# Design review: a nanobody against a bacterial nucleotidyl transferase domain

The target is a bacterial polymerase nucleotidyl transferase domain-containing protein, and the sequence used here may be a single domain of it.

Target sequence: MADDAVIKRLKAMNHQLNKDFGVSKIGIFGSYARGNYDKDSDLDVLIEFDRPVNLFEFSRLKTFLTNQLGIQVDLVTPGALKPLIKDKILKSVSYI

The site takes in the target's helical residues Ala2, Arg9 and Thr66 to Leu69, along with two loop segments, Asp38 to Ser41 and Gly70 to Gln72. The binder is a nanobody (VHH), numbered sequentially along its chain rather than by an antibody scheme.

Starting binder: EVQLVESGGGLVQAGGSLRLSCVASGIIVSDHTLAWYRQPPGNERDWVATIRPGNTQYADSVKGRFTVSRDNAKNTLYLQMNSLEPEDTATYYCWDLDDDIWGQGTLVTVSS

A model of the two together, with the target as the first chain:
């Protein structure tokens, strides 16, 4: 997983994601993070911002990541997670 | 040196079909993550589909109409495009994600 091409490409974008989109923290979770990647699985990305971000900017980031990584990206923030699911996700997330 | 050469683009009427080829050298296509992207006139390059060992994914806009495949004997990646729409008009590129190498592109024009 650490040497996965998608992961390596995502890591290389850390500075750009902060500068252009306000991203302060980024991690992956779900089936991709566990190495159980099937045909139709989205890349599940947990993301935190260092400034407020509206729905248009959030959607723009999702599209940008999908295009840069060649995989369908599902973005979530910790604040958008229901309490029960949040604990499960935070225990399994692999921060970049 | 890794090289990707696309071909098969052209003019096709809406509802028609076209198959694009991407011939690879310097890599073995079955061992690499390869993708198709397209750049509509005056727009940014958009993801179309990705094929990796054991996995293939498609953008929602092309699901059910486009199919990615490869021919290992010819070291070639294919994009079969069916039920083409004018919105599919673009320059199509293949991309080797592992090496970050792009082809030169092949133009597809879909007329109404």
């Amino acid at each position: 997983m650490a040497d996965d091409a998608v992961i390596k490409r995502l890591k290389a974008m850390n500075h750009q994601l902060n500068k252009d989109f306000g991203v302060s923290k980024i991690g992956i979770f779900g089936s991709y993070a566990r190495g159980n990647y099937d045909k139709d699985s989205d890349l599940d990305v947990l993301i935190e911002f260092d400034r407020p971000v509206n729905l248009f900017e959030f959607s723009r980031l999702k599209t940008f990541l999908t295009n840069q990584l060649g995989i369908q990206v599902d973005l979530v923030t910790p604040g958008a997670l229901k309490p029960l699911i949040k604990d499960k996700i935070l225990k399994s997330v692999s921060y970049i | 040196e890794v090289q990707l050469v696309e071909s098969g683009g052209g003019l096709v009427q809406a509802g028609g079909s076209l198959r694009l080829s991407c011939v690879a050298s310097g890599i073995i296509v079955s061992d690499h993550t390869l993708a198709w992207y397209r750049q509509p006139p005056g727009n940014e390059r958009d993801w179309v589909a990705t094929i990796r060992p054991g996995n293939t994914q498609y953008a929602d806009s092309v699901k059910g109409r486009f199919t990615v495949s490869r021919d290992n004997a010819k070291n070639t990646l294919y994009l079969q495009m069916n039920s083409l729409e004018p919105e599919d008009t673009a320059t199509y590129y293949c991309w080797d994600l592992d090496d970050d190498i792009w082809g030169q592109g092949t133009l597809v024009t879909v007329s109404s």

Nothing has been assayed, so every structure and every effect on binding is a model's prediction. Each candidate is built on the best design so far, the incumbent, and compared with it. Substitutions are always in the binder.

## The CDR3 and CDR2 loops

The first candidate, Asp98Pro + Asp100Ser, removes two negative charges from CDR3. The starting design has no reliable placement on the target, so neither aspartate has known partners. For this variant, binding probably deteriorates. It also lacks a dependable pose, leaving no contacts to explain the decline.

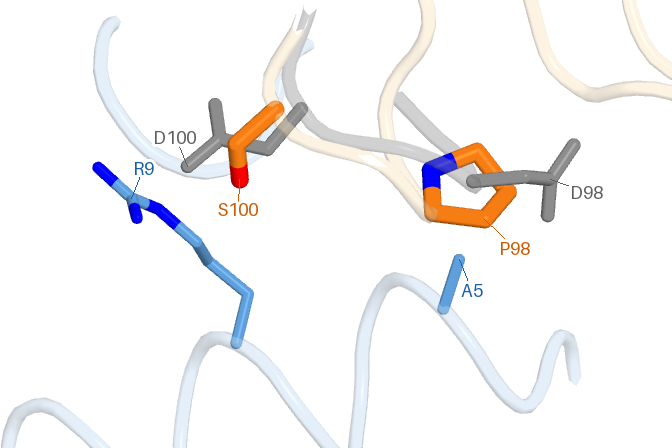
Asp98Pro + Asp100Ser near the target's Ala5 and Arg9, with old side chains gray, new ones orange and target residues blue. Dashes in these pictures mark polar contacts in a single prediction; the text follows the consensus of the predictions, so the two can differ.

Arg52Lys + Gly54Arg alters two CDR2 residues, likewise without known partners. Introduced into this binder, the pair is a predicted improvement, and it becomes the incumbent. A defined pose emerges, with Lys52 against the target's Asp40 and Ile71. Arg54 forms salt bridges with the target's Asp38 and Asp40, and adds packing and a backbone hydrogen bond to the latter. A positive charge meeting two carboxylates plausibly anchors the loop, although the substitutions share the credit.

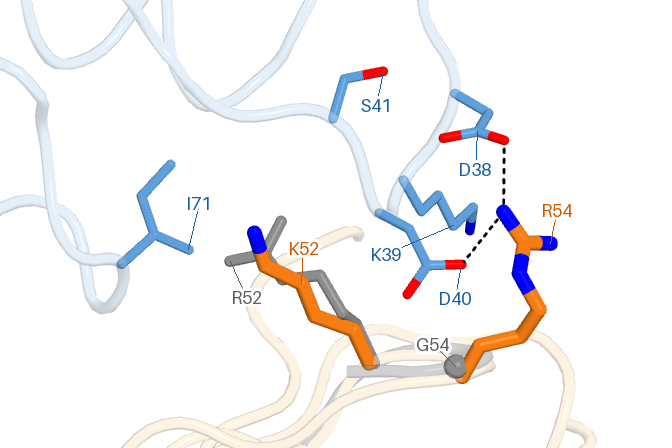
Arg52Lys + Gly54Arg beside the target's Asp38, Lys39, Asp40 and Ile71.

Pro53Met + Asn55Arg changes the residues flanking Arg54. Pro53 rests on the target's Lys39 and Asp40, and Asn55 hydrogen-bonds to that aspartate through both backbone and side chain. According to the prediction, the pair makes the binder far worse at holding the target. The pose becomes uncertain. Losing proline's rigidity or asparagine's compact amide could be responsible, and extra positive charge evidently does not compensate.

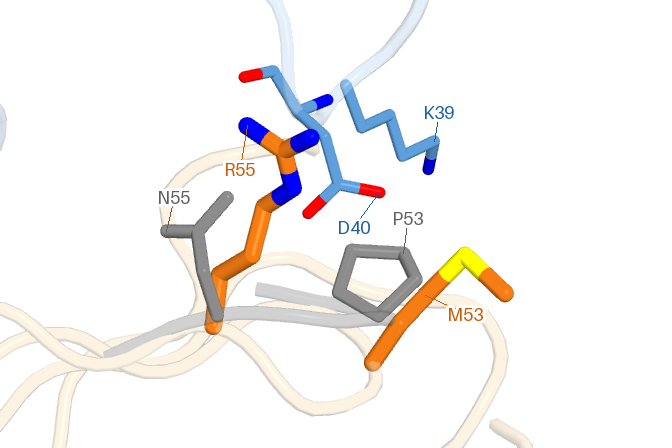
Pro53Met + Asn55Arg near the target's Lys39 and Asp40.

## CDR1 and CDR3

Thr33Phe puts an aromatic ring in CDR1, where threonine only grazes the target's Lys39. Predicted binding after this substitution is much worse than the incumbent's. No convincing placement remains, perhaps because the ring needs more room than this position offers.

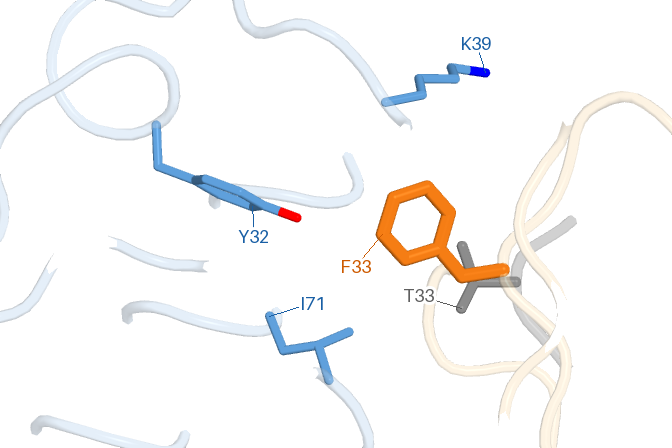
Thr33Phe with the target's Tyr32, Lys39 and Ile71.

Leu97Val shortens a CDR3 residue that lies against the target's Gly70 and makes a backbone hydrogen bond to its Arg9. Once valine is in the sequence, affinity is expected to be far lower. The model no longer settles on a pose. Valine is still hydrophobic, but it branches closer to the backbone and may either fall short of the target or distort the loop.

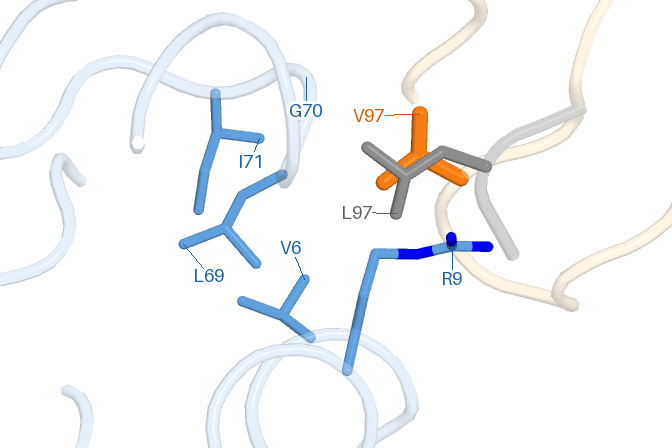
Leu97Val with the target's Arg9, Leu69 and Gly70.

Asp98Trp + Asp100Glu replaces the two CDR3 aspartates, which in the incumbent form salt bridges with the target's Lys39 and Arg9, respectively. For this variant, binding probably deteriorates sharply. Its placement is unresolved. Tryptophan cannot supply a charge pair, and glutamate holds its charge farther out, so either could be at fault.

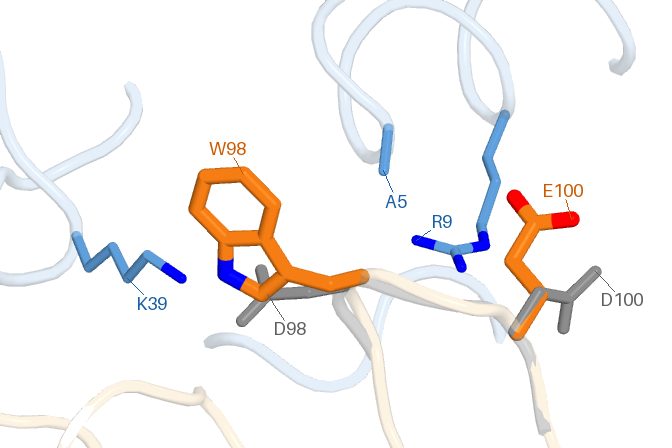
Asp98Trp + Asp100Glu near the target's Ala5, Arg9 and Lys39.

Val29Ile adds one carbon to a CDR1 residue that has no consistent contact with the target. Introduced here, it is a large predicted improvement for binding, and the new incumbent carries it. Ile29 makes no lasting contact either, but the binder's nearby Asp31 gains a salt bridge with the target's Lys39. The effect appears indirect: isoleucine may pack better within the nanobody and so position CDR1.

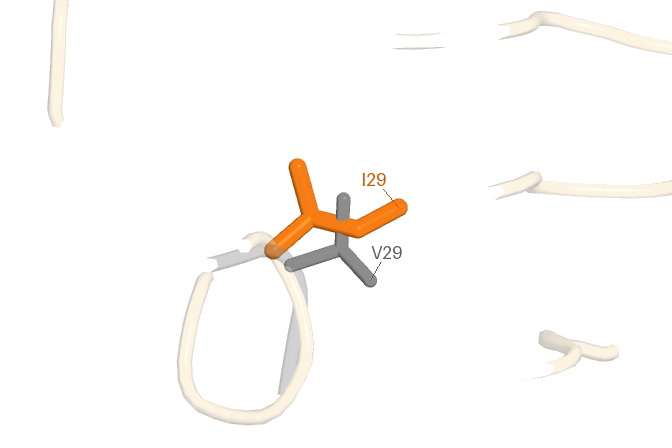
Val29Ile, with no target residue near enough to be drawn.

## Where CDR2 and CDR3 meet the target

Lys52Gly + Trp95Asp changes both loops. Lys52 lies against the target's Asp40 and Ile71, and Trp95 against its Arg9 and Leu69. According to the prediction, this leaves the binder much less able to hold the target. No trustworthy pose survives. Both substitutions remove packing surface, and whatever attraction aspartate has for the target's Arg9 seems insufficient to offset that.

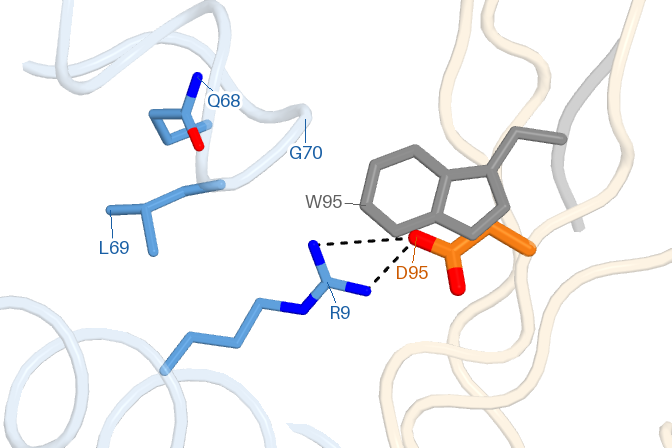
Trp95Asp with the target's Arg9, Gln68, Leu69 and Gly70.

Lys52Tyr + Pro53Glu replaces adjacent residues that together cover the target's Lys39, Asp40 and Ile71. Binding after these substitutions is modelled as far worse than the incumbent's. The binder has no clear placement. The pair removes a positive charge and adds a negative one beside the target's aspartates, which suggests repulsion, though ring bulk or the loss of proline could also matter.

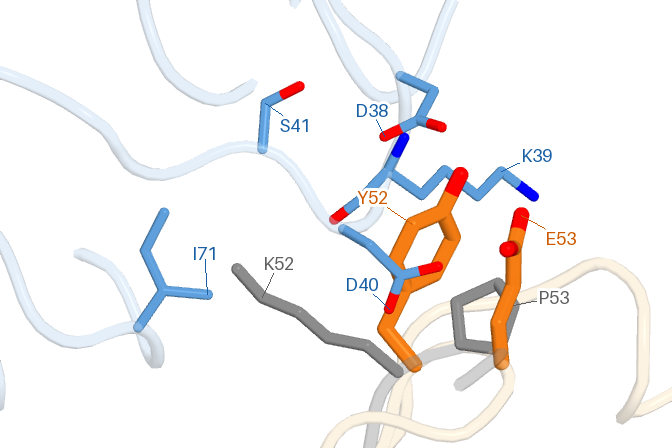
Lys52Tyr + Pro53Glu near the target's Asp38, Lys39, Asp40 and Ile71.

Asp98Glu lengthens the CDR3 side chain that pairs with the target's Lys39, keeping its charge. With it in the sequence, affinity is predicted to be lower. Glu98 retains the salt bridge and packs against that lysine, while the binder's Leu97 picks up the target's Val6. However, the binder's Asp31 loses its own bridge to the lysine. The shorter aspartate may be what lets both loops share one partner.

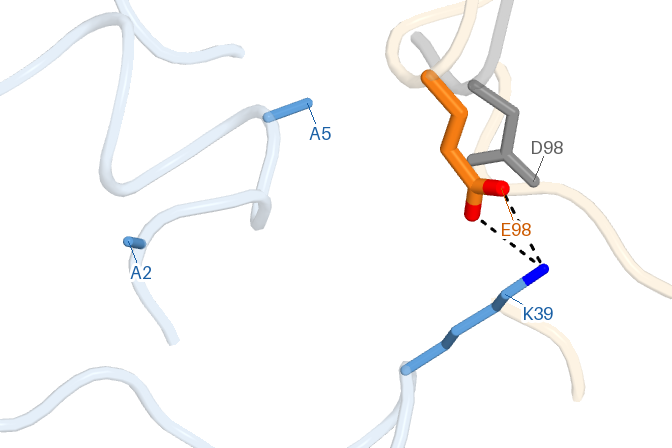
Asp98Glu with the target's Ala2, Ala5 and Lys39.

Gln57Trp replaces a CDR2 residue that rests on the target's Gln72 and hydrogen-bonds to its backbone. For this variant, binding probably weakens. The pose shifts, with Trp57 lying against the target's Tyr32, Tyr37, Asp40 and Ile71 and hydrogen-bonding to the backbone of its Ser41. The binder's Trp47 gains contacts with the target's Gly70 and Ile71, and Lys52 forms a salt bridge with the target's Asp4.

In exchange, Lys52 leaves the target's Asp40, and Asp31 gives up both its salt bridge and its backbone hydrogen bond to the target's Lys39. The new aromatic packing apparently does not repay the disruption.

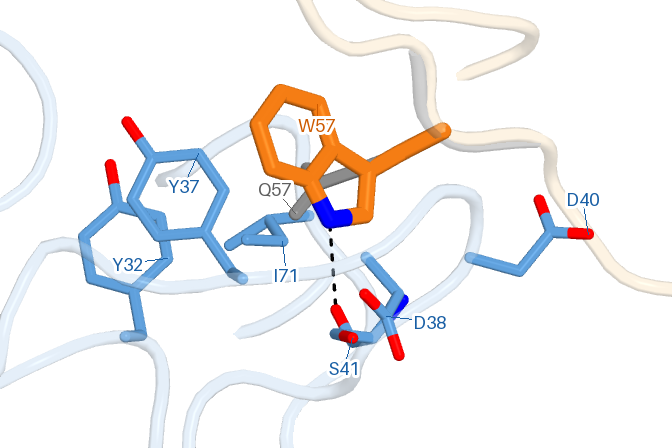
Gln57Trp with the target's Tyr32, Tyr37, Asp40, Ser41 and Ile71.

## CDR2 along the target's loops

Lys52Asn places a shorter, neutral residue where lysine meets the target's Asp40 and Ile71. In this binder, it is a major predicted setback. The pose is no longer well defined. Made alone, this substitution shows that position 52 matters in its own right, probably through lysine's reach, its charge or both.

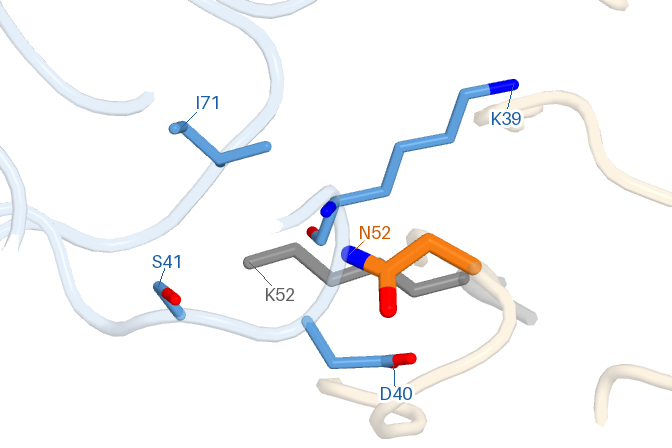
Lys52Asn near the target's Lys39, Asp40, Ser41 and Ile71.

Arg54Leu + Tyr58His replaces the arginine bridging the target's Asp38 and Asp40, together with a tyrosine that just brushes its Gln72. The prediction is that the binder becomes far worse at holding the target. It cannot be placed reliably. Lost salt bridges are the natural suspect, but histidine's share is unknown.

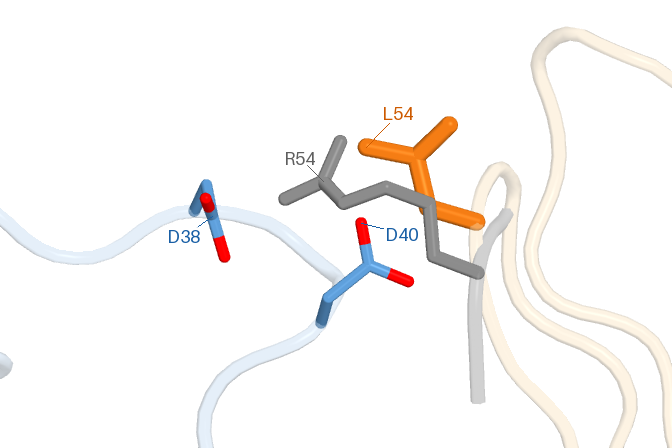
Arg54Leu with the target's Asp38 and Asp40.

Gln57Leu + Asp98Gln changes the binder's contact with the target's Gln72 and its CDR3 salt bridge to the target's Lys39. Computed binding falls well below the incumbent's. No firm pose is found. Leucine's side chain cannot hydrogen-bond and glutamine has no charge, so two polar attachments are probably compromised together.

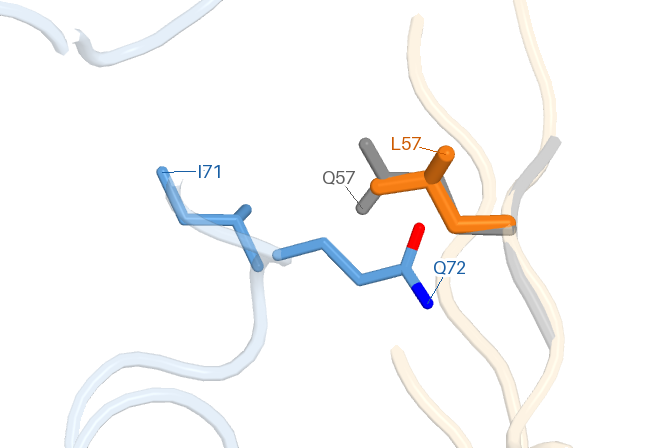
Gln57Leu near the target's Ile71 and Gln72.

Arg54Val changes only the residue paired with the target's Asp38 and Asp40. Once it is in place, affinity is expected to be much lower. The placement again becomes uncertain. This isolates the importance of position 54, where a short hydrocarbon has little to offer two carboxylates.

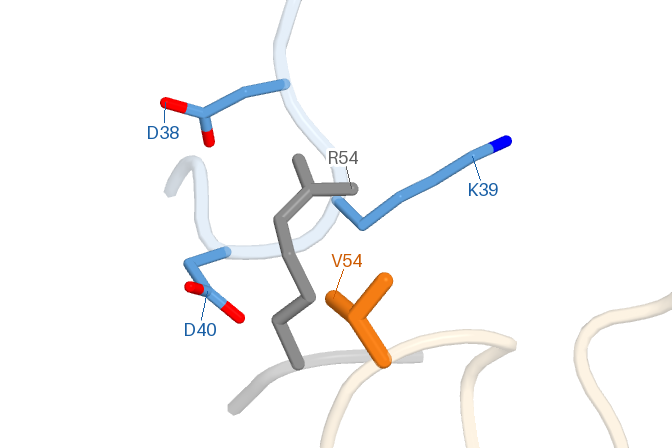
Arg54Val with the target's Asp38, Lys39 and Asp40.

Gln57Asn + Tyr58Leu alters both residues touching the target's Gln72, the first through a hydrogen bond and packing, the second only lightly. Binding of this variant probably deteriorates severely. There is no credible pose. Asparagine keeps the amide but may be too short to reach the target's backbone, or tyrosine may have a structural role that its contacts do not reveal.

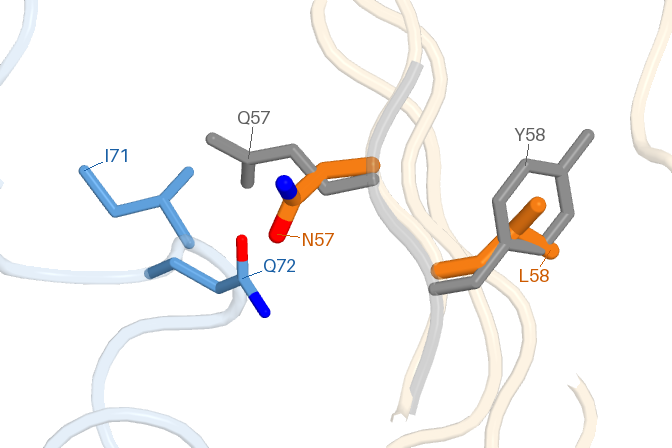
Gln57Asn + Tyr58Leu near the target's Ile71 and Gln72.

Asn55Asp + Gln57Ile replaces the amides that hydrogen-bond to the target's Asp40 and to the backbone of its Gln72. Together they are predicted to be a large setback for binding. The model cannot position the variant with confidence. Asp55 would face another negative charge and Ile57 has no side-chain donor, either of which might explain the result.

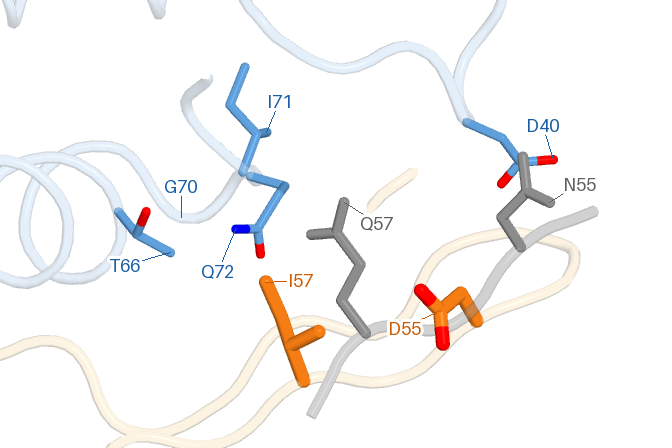
Asn55Asp + Gln57Ile with the target's Asp40, Gly70, Ile71 and Gln72.

Arg54Tyr offers the target's Asp38 and Asp40 a ring and a hydroxyl in place of their salt-bridge partner. According to the prediction, the binder holds the target far less well. No stable placement emerges. Tyrosine is large and can donate a hydrogen bond, so this result, alongside valine's, points to positive charge as the likely requirement.

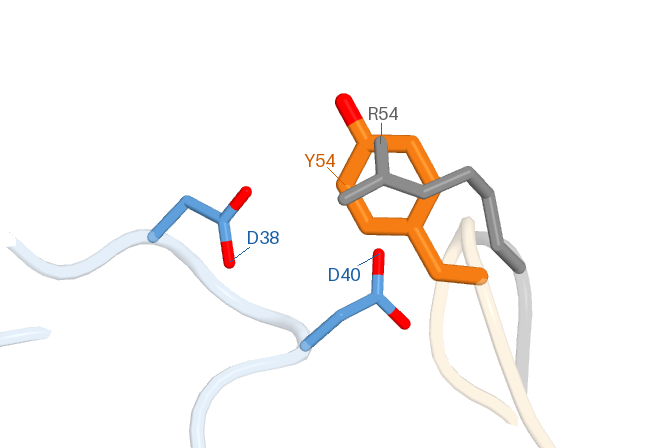
Arg54Tyr near the target's Asp38 and Asp40.

## CDR1 beside the target's Lys39

Thr33Ile replaces a residue that, in the incumbent, makes only glancing contact with the target's Lys39 and Ile71. Predicted binding is better than the incumbent's, and the substitution is kept. Ile33 packs against that lysine. Isoleucine preserves threonine's branching while adding nonpolar surface, which may suit the lysine's hydrocarbon stem without the crowding suspected for phenylalanine.

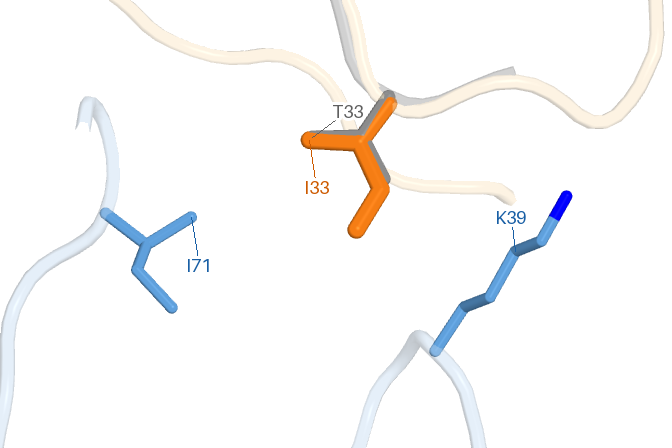
Thr33Ile with the target's Lys39 and Ile71.

## What this target wants

The best design overall carries Val29Ile + Thr33Ile + Arg52Lys + Gly54Arg. It is predicted to bind far better than the starting nanobody, although its modelled interface is only moderately confident.

Final binder: EVQLVESGGGLVQAGGSLRLSCVASGIIISDHILAWYRQPPGNERDWVATIKPRNTQYADSVKGRFTVSRDNAKNTLYLQMNSLEPEDTATYYCWDLDDDIWGQGTLVTVSS

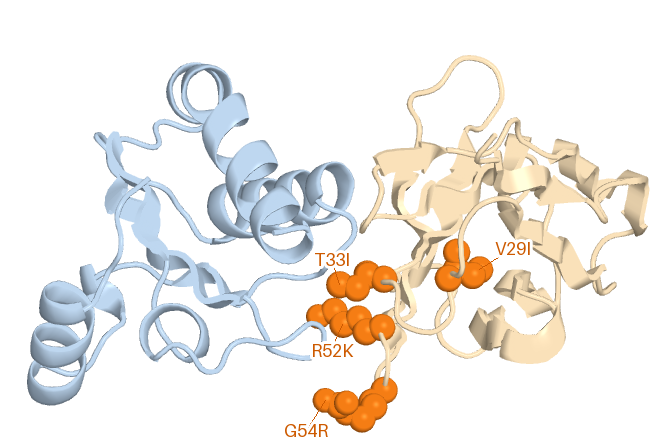
The whole final complex, with the target pale blue, the binder pale orange and the side chains that differ from the start as orange spheres.

The predictions favor a binder that matches the mixed charges of the target's Asp38, Lys39 and Asp40. The two aspartates are best served by a long, positive Arg54, supported by Lys52, a rigid Pro53 and a neutral, hydrogen-bonding Asn55. The lysine takes salt bridges from the binder's Asp31 and Asp98 and packing from Ile33, with Ile29 apparently helping from outside the interface.

Elsewhere, the predictions favor the binder's Gln57 amide at the target's Gln72 backbone and an acidic Asp100 at the target's Arg9. Bulky, nonpolar Trp95 and Leu97 cover the target's Leu69 and Gly70, respectively. The binder's Tyr37, Arg45, Trp47 and Thr50 add hydrogen bonds to the target's Asn67 or Gly70, but none was varied. The preferences at binder positions 53, 55, 95 and 100 are also tentative, since they rest on paired substitutions.

The predictions argue against neutral residues at binder positions 52 and 54, bulky rings at 33 and 57, and even the conservative Leu97Val and Asp98Glu. They favor preserving the polar network around the target's Lys39 and Asp40 over adding contacts at its expense.